# Mutating an antibody Fv against a Crp-type helix-turn-helix protein

The starting design was a 226-residue antibody Fv, modelled on a largely helical surface of an HTH crp-type domain-containing protein from Gammaproteobacteria. Every structure and binding effect described here was computed rather than measured.

Target sequence: MIRSLAALVRRLSGNIRTLALKNIYSRLIHLLESRAQQEGDHRVIHERLTHQLMADMIGASREMVSRIMSDLSKGGYIETSRESICIKRRLPSGW

Starting design: VH: QVQLVQSGAEVKKPGASVKVSCKAFGYTFTRSIIHWVRQAPGQGLEWVGWIFIGEDLMNYAQKFQGRVTMTRDTSISTAYMELSRLRSDDTAVYYCARFPYTPDIEDIWGQGTMVTVSS VL: DIQMTQSPSSVSASVGDRVTIACRASESIGKLLNWYQQRPGKAPQLLIYAATSLQSGVPSRFSGSGSGTDFTLTINSLQPEDFATYYCQQDSIPGSTFGGGTKLEIK

In silico complex, binder last:
């Protein structure tokens, strides 16, 4: 065992809010990646995934999903239409 | 009409704590993110942190870690910011706000709460 | 934390002038950038959302441009009511950062 108790306690204490947020974010990214299909040079999700449906699927609030999706869109990672979500760049692993 | 209404001005001594309230009207409070921003006299805007009301989940600017606590009471549609171990350079107007993150979310700012820290 | 560097810190201009205000992010933020106007004694008000989108009710003489790290707010044909301080803001789920502000003085 290479970890000291003090280091472990610091990691857990520093991660309370960050871990919850990272967990929700990671579940959303996994959902998007699991539904995407390779189409030439692009990855596309051909389903109408509403923010409420995504929220239900990952166990988060619609507001949290809407905020993350807005950030991804404004960041240039996704482009959303009525019928699809196009993944423009590799989705971030975290923040 | 959608608005955020804050508690009144406070005068505190160094070392004390202050708790500012922010009551929401005219929209679904549990479906919002409330931010806190402060502005010292003659200075710029400084972000303090946010709280996701529905999850009761919050994040603070590094500068305020360990001194700020953000809470809410959904039964009265009210968010709170508490700042402890006050110093004279904490003297500022404290705003609560909703920031726009989708086209259908307009920005809303409270009127501001002046907090003065003096001996 | 992301740093937002805003310039100039102040500018004096005449009614009818074109004014530009710059904002630079310490790392790429895509279009996660808002612009606010703050009149003396008032809370800030949103002008520009998502770097380039004009907020409803904001005069068309205001425009925003940029993506990534470099952003500009432009006021075409400056009006007397445009005397105010302007702030850029990066805003994303990890947190928010304001630029230092630009005080616009009308001559």
């Amino acid at each position: 065992m290479i970890r000291s108790l003090a280091a472990l306690v610091r990691r857990l204490s520093g991660n309370i809010r960050t871990l919850a947020l990272k967990n929700i974010y990671s579940r959303l990214i996994h959902l998007l990646e699991s539904r995407a299909q390779q189409e030439g040079d692009h990855r596309v999700i051909h389903e109408r995934l509403t923010h409420q449906l995504m929220a239900d699927m990952i166990g988060a609030s619609r507001e949290m999903v809407s905020r993350i999706m807005s950030d991804l869109s404004k960041g240039g990672y996704i482009e959303t239409s009525r019928e699809s979500i196009c993944i423009k760049r590799r989705l971030p692993s975290g923040w | 009409q959608v608005q955020l209404v804050q508690s009144g001005a406070e005068v505190k001594k160094p070392g004390a704590s202050v708790k500012v309230s922010c009551k929401a009207f005219g929209y679904t409070f549990t479906r919002s993110i409330i931010h806190w921003v402060r502005q010292a006299p003659g200075q710029g805007l400084e972000w303090v942190g946010w709280i996701f009301i529905g999850e009761d989940l919050m994040n603070y600017a590094q500068k305020f870690q360990g001194r700020v606590t953000m809470t809410r009471d959904t039964s009265i549609s009210t968010a709170y910011m508490e700042l402890s171990r006050l110093r004279s350079d904490d003297t500022a107007v404290y705003y609560c706000a909703r920031f726009p993150y989708t086209p259908d979310i307009e920005d809303i700012w409270g009127q501001g709460t002046m907090v003065t820290v003096s001996s | 934390d992301i740093q937002m560097t805003q310039s100039p810190s102040s500018v004096s201009a005449s009614v009818g002038d074109r004014v530009t205000i710059a904002c630079r992010a310490s790392e790429s933020i895509g279009k996660l950038l808002n612009w606010y106007q703050q009149r003396p004694g008032k809370a800030p008000q949103l002008l520009i959302y998502a770097a380039t989108s004009l907020q409803s009710g904001v005069p068309s003489r205001f425009s925003g441009s940029g993506s990534g790290t470099d952003f500009t707010l432009t006021i075409n044909s400056l009006q007397p009511e445009d005397f105010a301080t302007y702030y850029c803001q990066q805003d994303s789920i990890p947190g928010s950062t304001f630029g230092g502000g630009t005080k616009l003085e009308i001559k």

Numbering is sequential along each chain. H: and L: mark the antibody's heavy and light chains, and unprefixed residues belong to the target.

Both chains converged on Arg67: H:Ile33, H:Phe52, H:Tyr101 and L:Ile93 lay against it, while L:Asp91 paired with its charge. On one side, the CDR-H2 loop covered Arg17, Leu21, Ser61 and Met64. On the other, the light chain met Asp71, Lys74 and Trp95. This design served as the first lead.

## Design 1

L:Leu32Lys + L:Asp91Tyr gave a far poorer predicted binder than the start, which remained the current lead. L:Leu32 had rested against Asp71 and Lys74, and L:Asp91 had formed a salt bridge with Arg67. The mutant could not be placed reliably. Removing the arginine's charge partner and bringing a positive charge near Lys74 were both plausible causes.

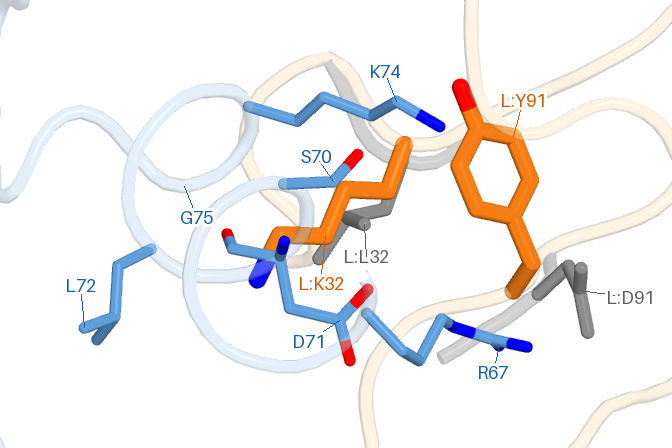
L:Leu32Lys + L:Asp91Tyr overlaid on the earlier pose near Arg67, Asp71 and Lys74, with old side chains gray, new ones orange and target residues blue. In every panel, a dashed line is a polar contact in that particular model; the text goes by what most predictions agree on, which may be fewer bonds.

## Design 2

H:Ile33Asp + H:Leu57Gln was predicted to be severely damaging and was discarded. H:Ile33 had contacted Arg67 and H:Leu57 had contacted Arg17, but no dependable complex emerged with their polar replacements. Arginine has a hydrocarbon stem beneath its charged tip, so nonpolar neighbours may have suited these sites better.

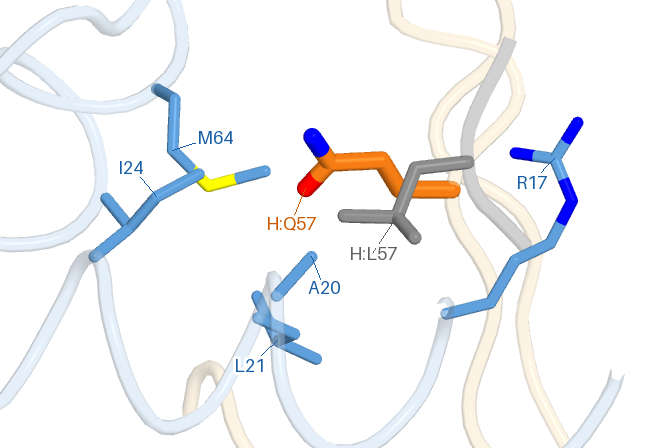
H:Leu57Gln beside Arg17, Leu21 and Met64.

## Design 3

H:His35Ala + H:Phe52Val greatly underperformed the current lead in silico. H:His35 had only grazed Arg67, whereas H:Phe52 had lain against both Met64 and Arg67. The smaller side chains may have left a gap, although the mutant's placement was too uncertain to show one.

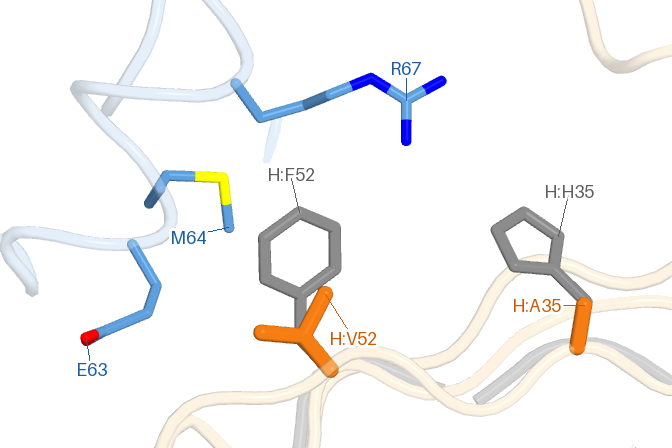
H:His35Ala + H:Phe52Val overlaid on the earlier pose near Glu63, Met64 and Arg67.

## Design 4

H:Met58Ile + L:Leu32Gly was computed to be strongly unfavorable and was not kept. H:Met58 had touched Arg17, and L:Leu32 had touched Asp71 and Lys74. No convincing binding mode remained. Glycine removes the side chain and loosens the backbone, making it the likelier cause, but the two effects were not separated.

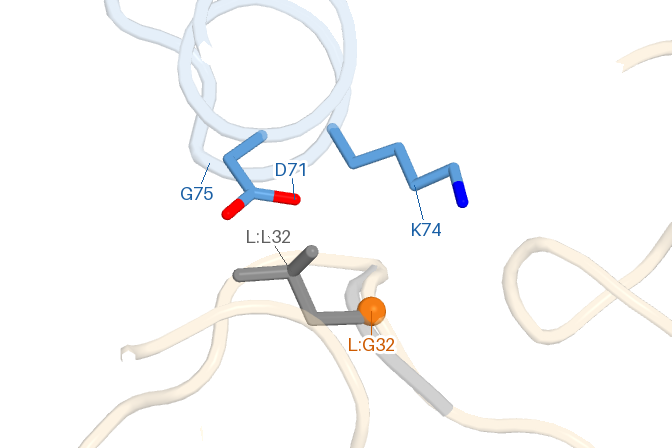
L:Leu32Gly overlaid on the earlier pose near Asp71, Lys74 and Gly75.

## Design 5

With H:Ser32Gly + L:Ser92Ala, the Fv was a much poorer predicted binder, and the current lead stood. H:Ser32 had made no persistent target contact, and L:Ser92 had hydrogen-bonded to Arg67 through its backbone, which alanine also has. The mutant had no trustworthy placement, and these contacts did not explain why.

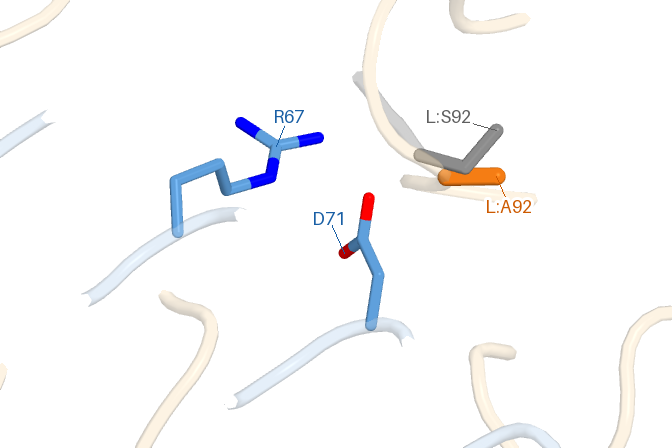
L:Ser92Ala overlaid on the earlier pose near Arg67 and Asp71.

## Design 6

L:Pro94Ser produced a far better predicted binder, which became the current lead. Serine lay against Trp95 as proline had, and H:Phe52 gained contact with Glu63. Such modest differences hardly accounted for the gain. Proline's ring restricts the backbone, so replacing it may have let CDR-L3 settle more comfortably.

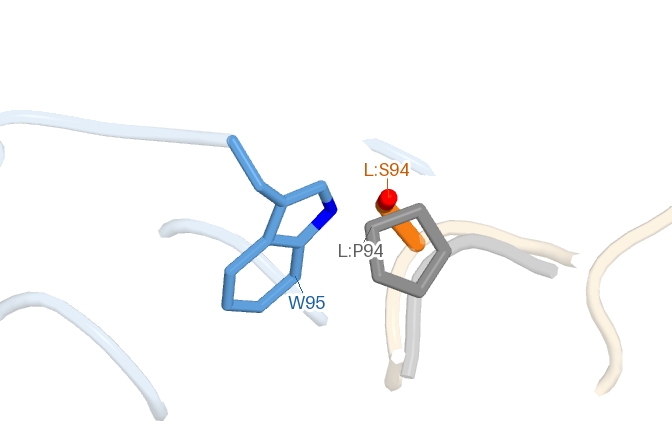
L:Pro94Ser beside Trp95.

## Design 7

L:Ser92Glu was predicted to be tolerated, with no clear advantage, and was not adopted. The backbone hydrogen bond to Arg67 persisted, and new ones ran from H:Asp56 to Arg17 and from H:Tyr101 to Lys74. Glutamate formed no salt bridge with Arg67, suggesting that this position contributed mainly through its backbone.

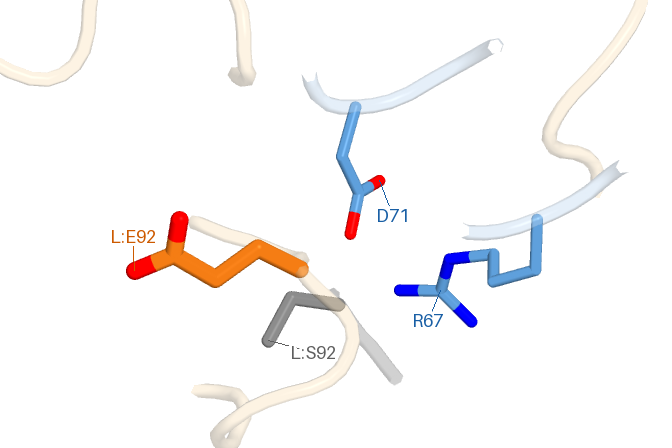
L:Ser92Glu beside Arg67 and Asp71.

## Design 8

L:Ile93Arg was computed to be highly unfavorable and was dropped. In the current lead, the isoleucine sat against Arg67 and Trp95, its backbone hydrogen-bonded to Asp71. With arginine, the complex could not be modelled confidently. A long, positive side chain probably fitted poorly and repelled Arg67.

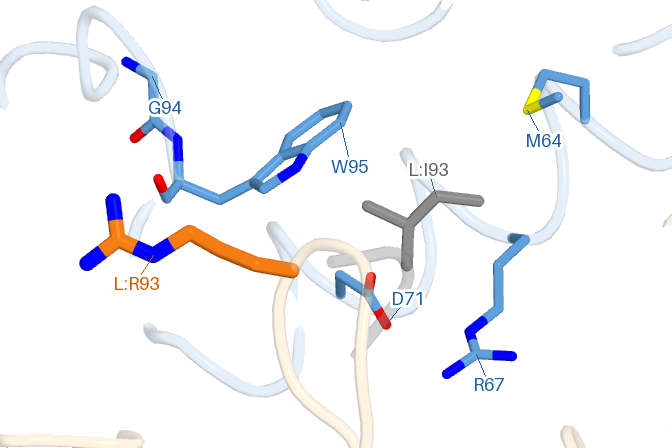
L:Ile93Arg overlaid on the earlier pose near Arg67, Asp71 and Trp95.

## Design 9

L:Leu32Lys + L:Ile93Asp underperformed the current lead in silico by a wide margin. Charges replaced the leucine beside Asp71 and Lys74 and the isoleucine beside Arg67 and Trp95, leaving no reliable pose. A need for nonpolar packing at L:93 would fit both this result and Design 8, although the lysine could also have been responsible here.

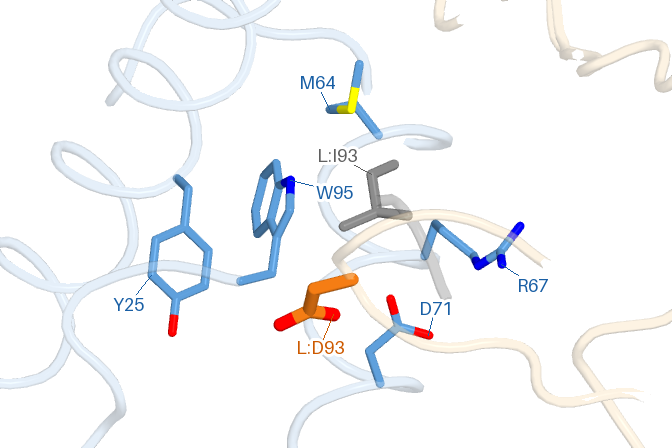
L:Ile93Asp overlaid on the earlier pose near Tyr25, Arg67 and Trp95.

## Design 10

H:Met58Ile + H:Tyr101Trp was predicted to be advantageous, and both mutations joined L:Pro94Ser in the current lead. H:Ile58 kept contact with Arg17 and reached Gly14. In CDR-H3, tryptophan preserved tyrosine's packing against Ser66 and Arg67 and its backbone hydrogen bond to Ser70, adding packing against Ser70 and a backbone bond to Lys74. Elsewhere, the backbones of H:Asp56 and H:Met70 bonded to Arg17, and L:Leu32 reached Gly75, while L:Ala50 lost Lys74.

The larger ring may have covered the helix more fully, but neither mutation could be credited alone. The result also pointed to L:Leu32Gly as the main liability in Design 4.

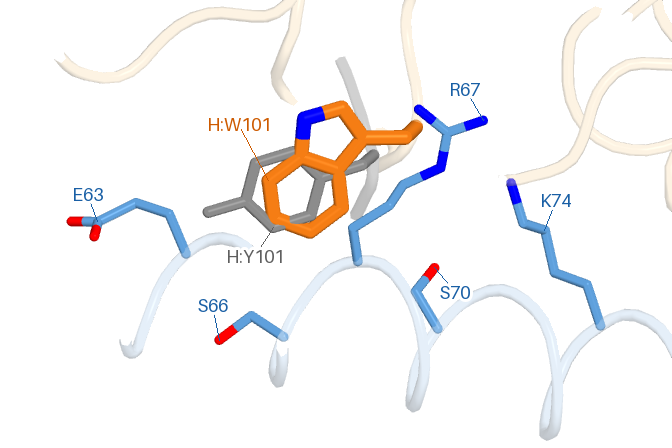
H:Tyr101Trp beside Ser66, Arg67, Ser70 and Lys74.

## Design 11

H:Glu55Asp + H:Phe99Leu outperformed the current lead in silico and replaced it. Aspartate retained glutamate's contacts with Ser61, including hydrogen bonds to its side chain and backbone, and also touched Met64. Neither residue at H:99 contacted the target steadily. Nearby, H:Phe52 gained contact with Arg67, H:Leu57 with Met64 and H:Trp101 with Glu63, while L:Leu32 lost Gly75 and L:Ile93 lost Met64. The shorter acid may have drawn the heavy chain closer, or leucine may have reshaped CDR-H3.

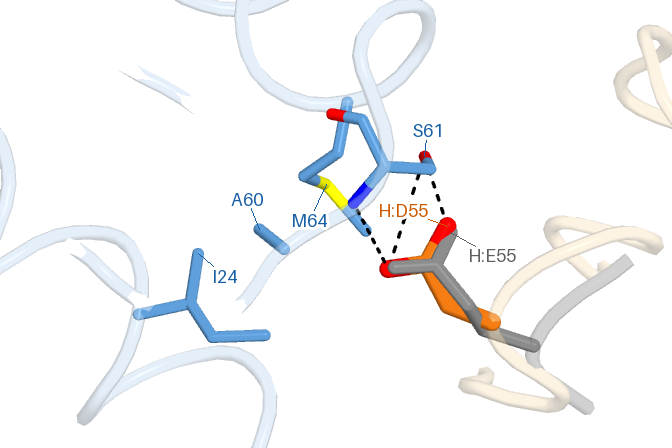
H:Glu55Asp beside Ala60, Ser61 and Met64.

## Design 12

H:Ile58Glu + L:Leu32Trp made a much poorer predicted binder and was set aside. H:Glu58 formed a salt bridge with Arg17 but gave up isoleucine's contact with Thr18. L:Trp32 kept leucine's contacts, reached Gly75 and hydrogen-bonded to the backbone of Asp71. However, H:Leu57 lost Leu21, and the backbone bonds from H:Met70 to Arg17 and H:Trp101 to Lys74 disappeared. The local gains apparently came at the expense of the wider fit.

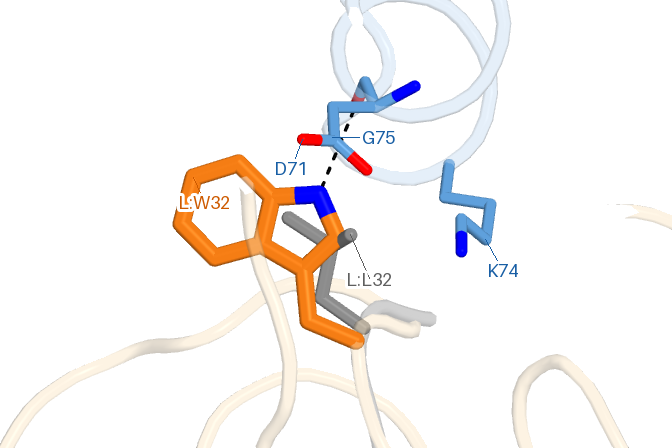
L:Leu32Trp beside Asp71, Lys74 and Gly75.

## Design 13

H:Arg31Asp was computed to be roughly neutral, so the current lead kept its arginine. Both side chains touched Glu63, but the mutation turned a salt bridge into a pair of like charges. This CDR-H1 salt bridge therefore seemed to contribute little, perhaps because water screened it.

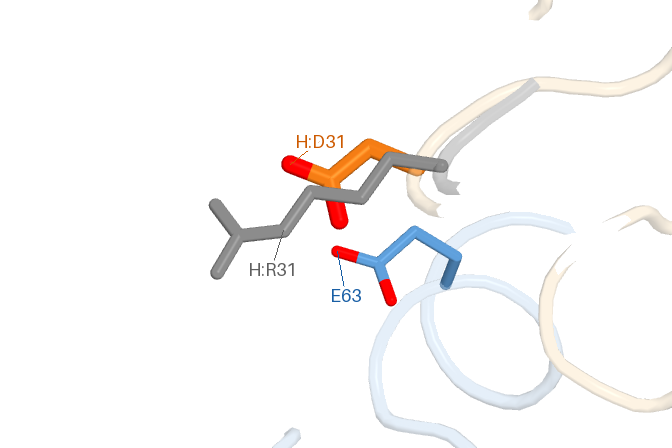
H:Arg31Asp beside Glu63.

## Design 14

H:Ile58Val + L:Leu32Val was predicted to be damaging and was not retained. H:Val58 still lay against Arg17, but met Thr18 through a backbone hydrogen bond instead of packing. L:Val32 kept Lys74 and lost Asp71. Packing of H:Asp55 against Ser61 and H:Trp101 against Ser66 also lapsed, as did a hydrogen bond from L:Tyr49 to Lys74. Valine was probably too short at one or both positions.

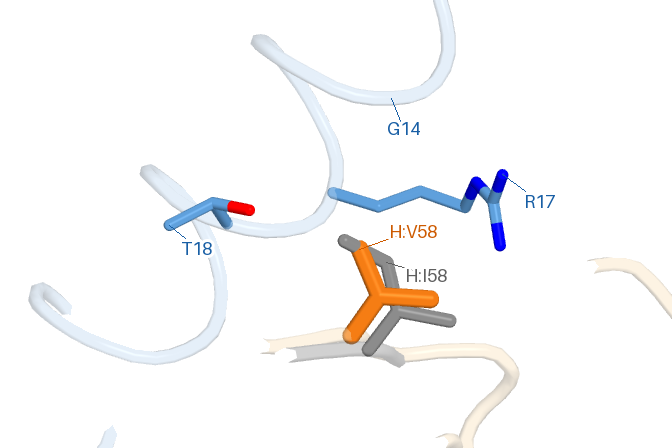
H:Ile58Val beside Gly14, Arg17 and Thr18.

## Design 15

H:Ile51Val + H:Ile58Leu roughly matched the current lead in silico and did not displace it. Either residue at H:51 merely brushed Arg17. H:Leu58 stayed against Arg17 and exchanged packing against Thr18 for a backbone hydrogen bond, while H:Trp101 lost its packing against Ser66. The same shifts had occurred in Design 14, suggesting that they had not caused that decline by themselves.

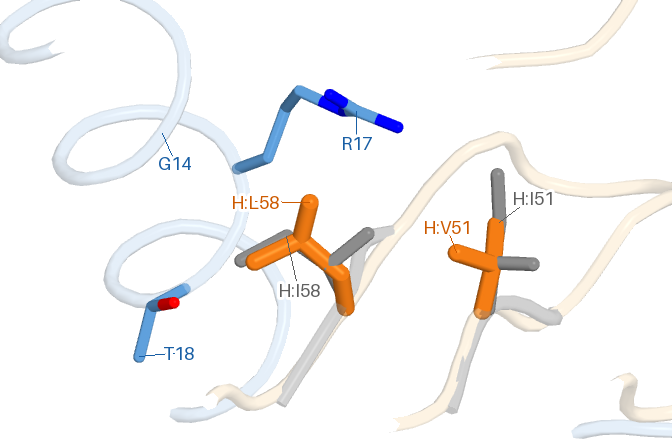
H:Ile51Val + H:Ile58Leu near Gly14, Arg17 and Thr18.

## What the predictions favored

Design 11 was the best overall, a far better predicted binder than the start, with a confidently modelled interface. It carried H:Glu55Asp + H:Met58Ile + H:Phe99Leu + H:Tyr101Trp + L:Pro94Ser.

Final design: VH: QVQLVQSGAEVKKPGASVKVSCKAFGYTFTRSIIHWVRQAPGQGLEWVGWIFIGDDLINYAQKFQGRVTMTRDTSISTAYMELSRLRSDDTAVYYCARLPWTPDIEDIWGQGTMVTVSS VL: DIQMTQSPSSVSASVGDRVTIACRASESIGKLLNWYQQRPGKAPQLLIYAATSLQSGVPSRFSGSGSGTDFTLTINSLQPEDFATYYCQQDSISGSTFGGGTKLEIK

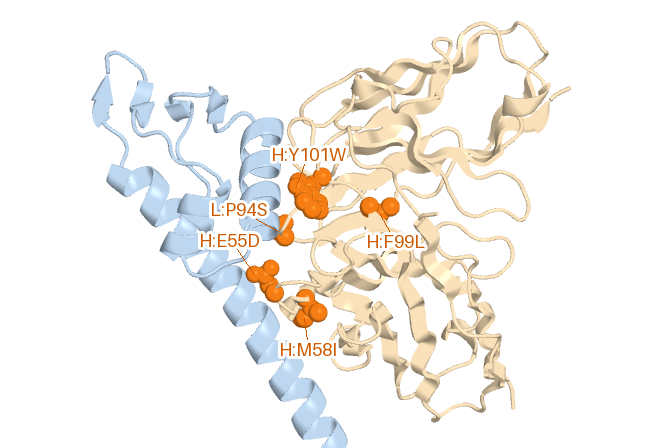
The final complex, with the target pale blue, the binder pale orange and side chains that differ from the start as orange spheres.

The predictions favored surrounding Arg67 with nonpolar and aromatic side chains at H:33, H:52 and H:101, with an acid at L:91 to meet its charge. In CDR-H2, they favored a short acid at H:55 for Ser61, leucine at H:57, and isoleucine or leucine at H:58 beside Arg17. On the light chain, they favored leucine at L:32 against Asp71 and Lys74, and isoleucine at L:93 against the hydrophobic patch of Leu21, Tyr25, Ile68 and Trp95. Serine in place of proline at L:94 was the only gain traced to a single mutation, and most other preferences were inferred from pairs.

The predictions argued against charge at L:93, against shrinking, enlarging or charging L:32, and against stripping away the packing or salt bridge around Arg67. Charge mattered little at H:31 and L:92. Despite its many charged residues, this surface appeared chiefly to reward well-sized nonpolar side chains, supported by a few carefully placed acids.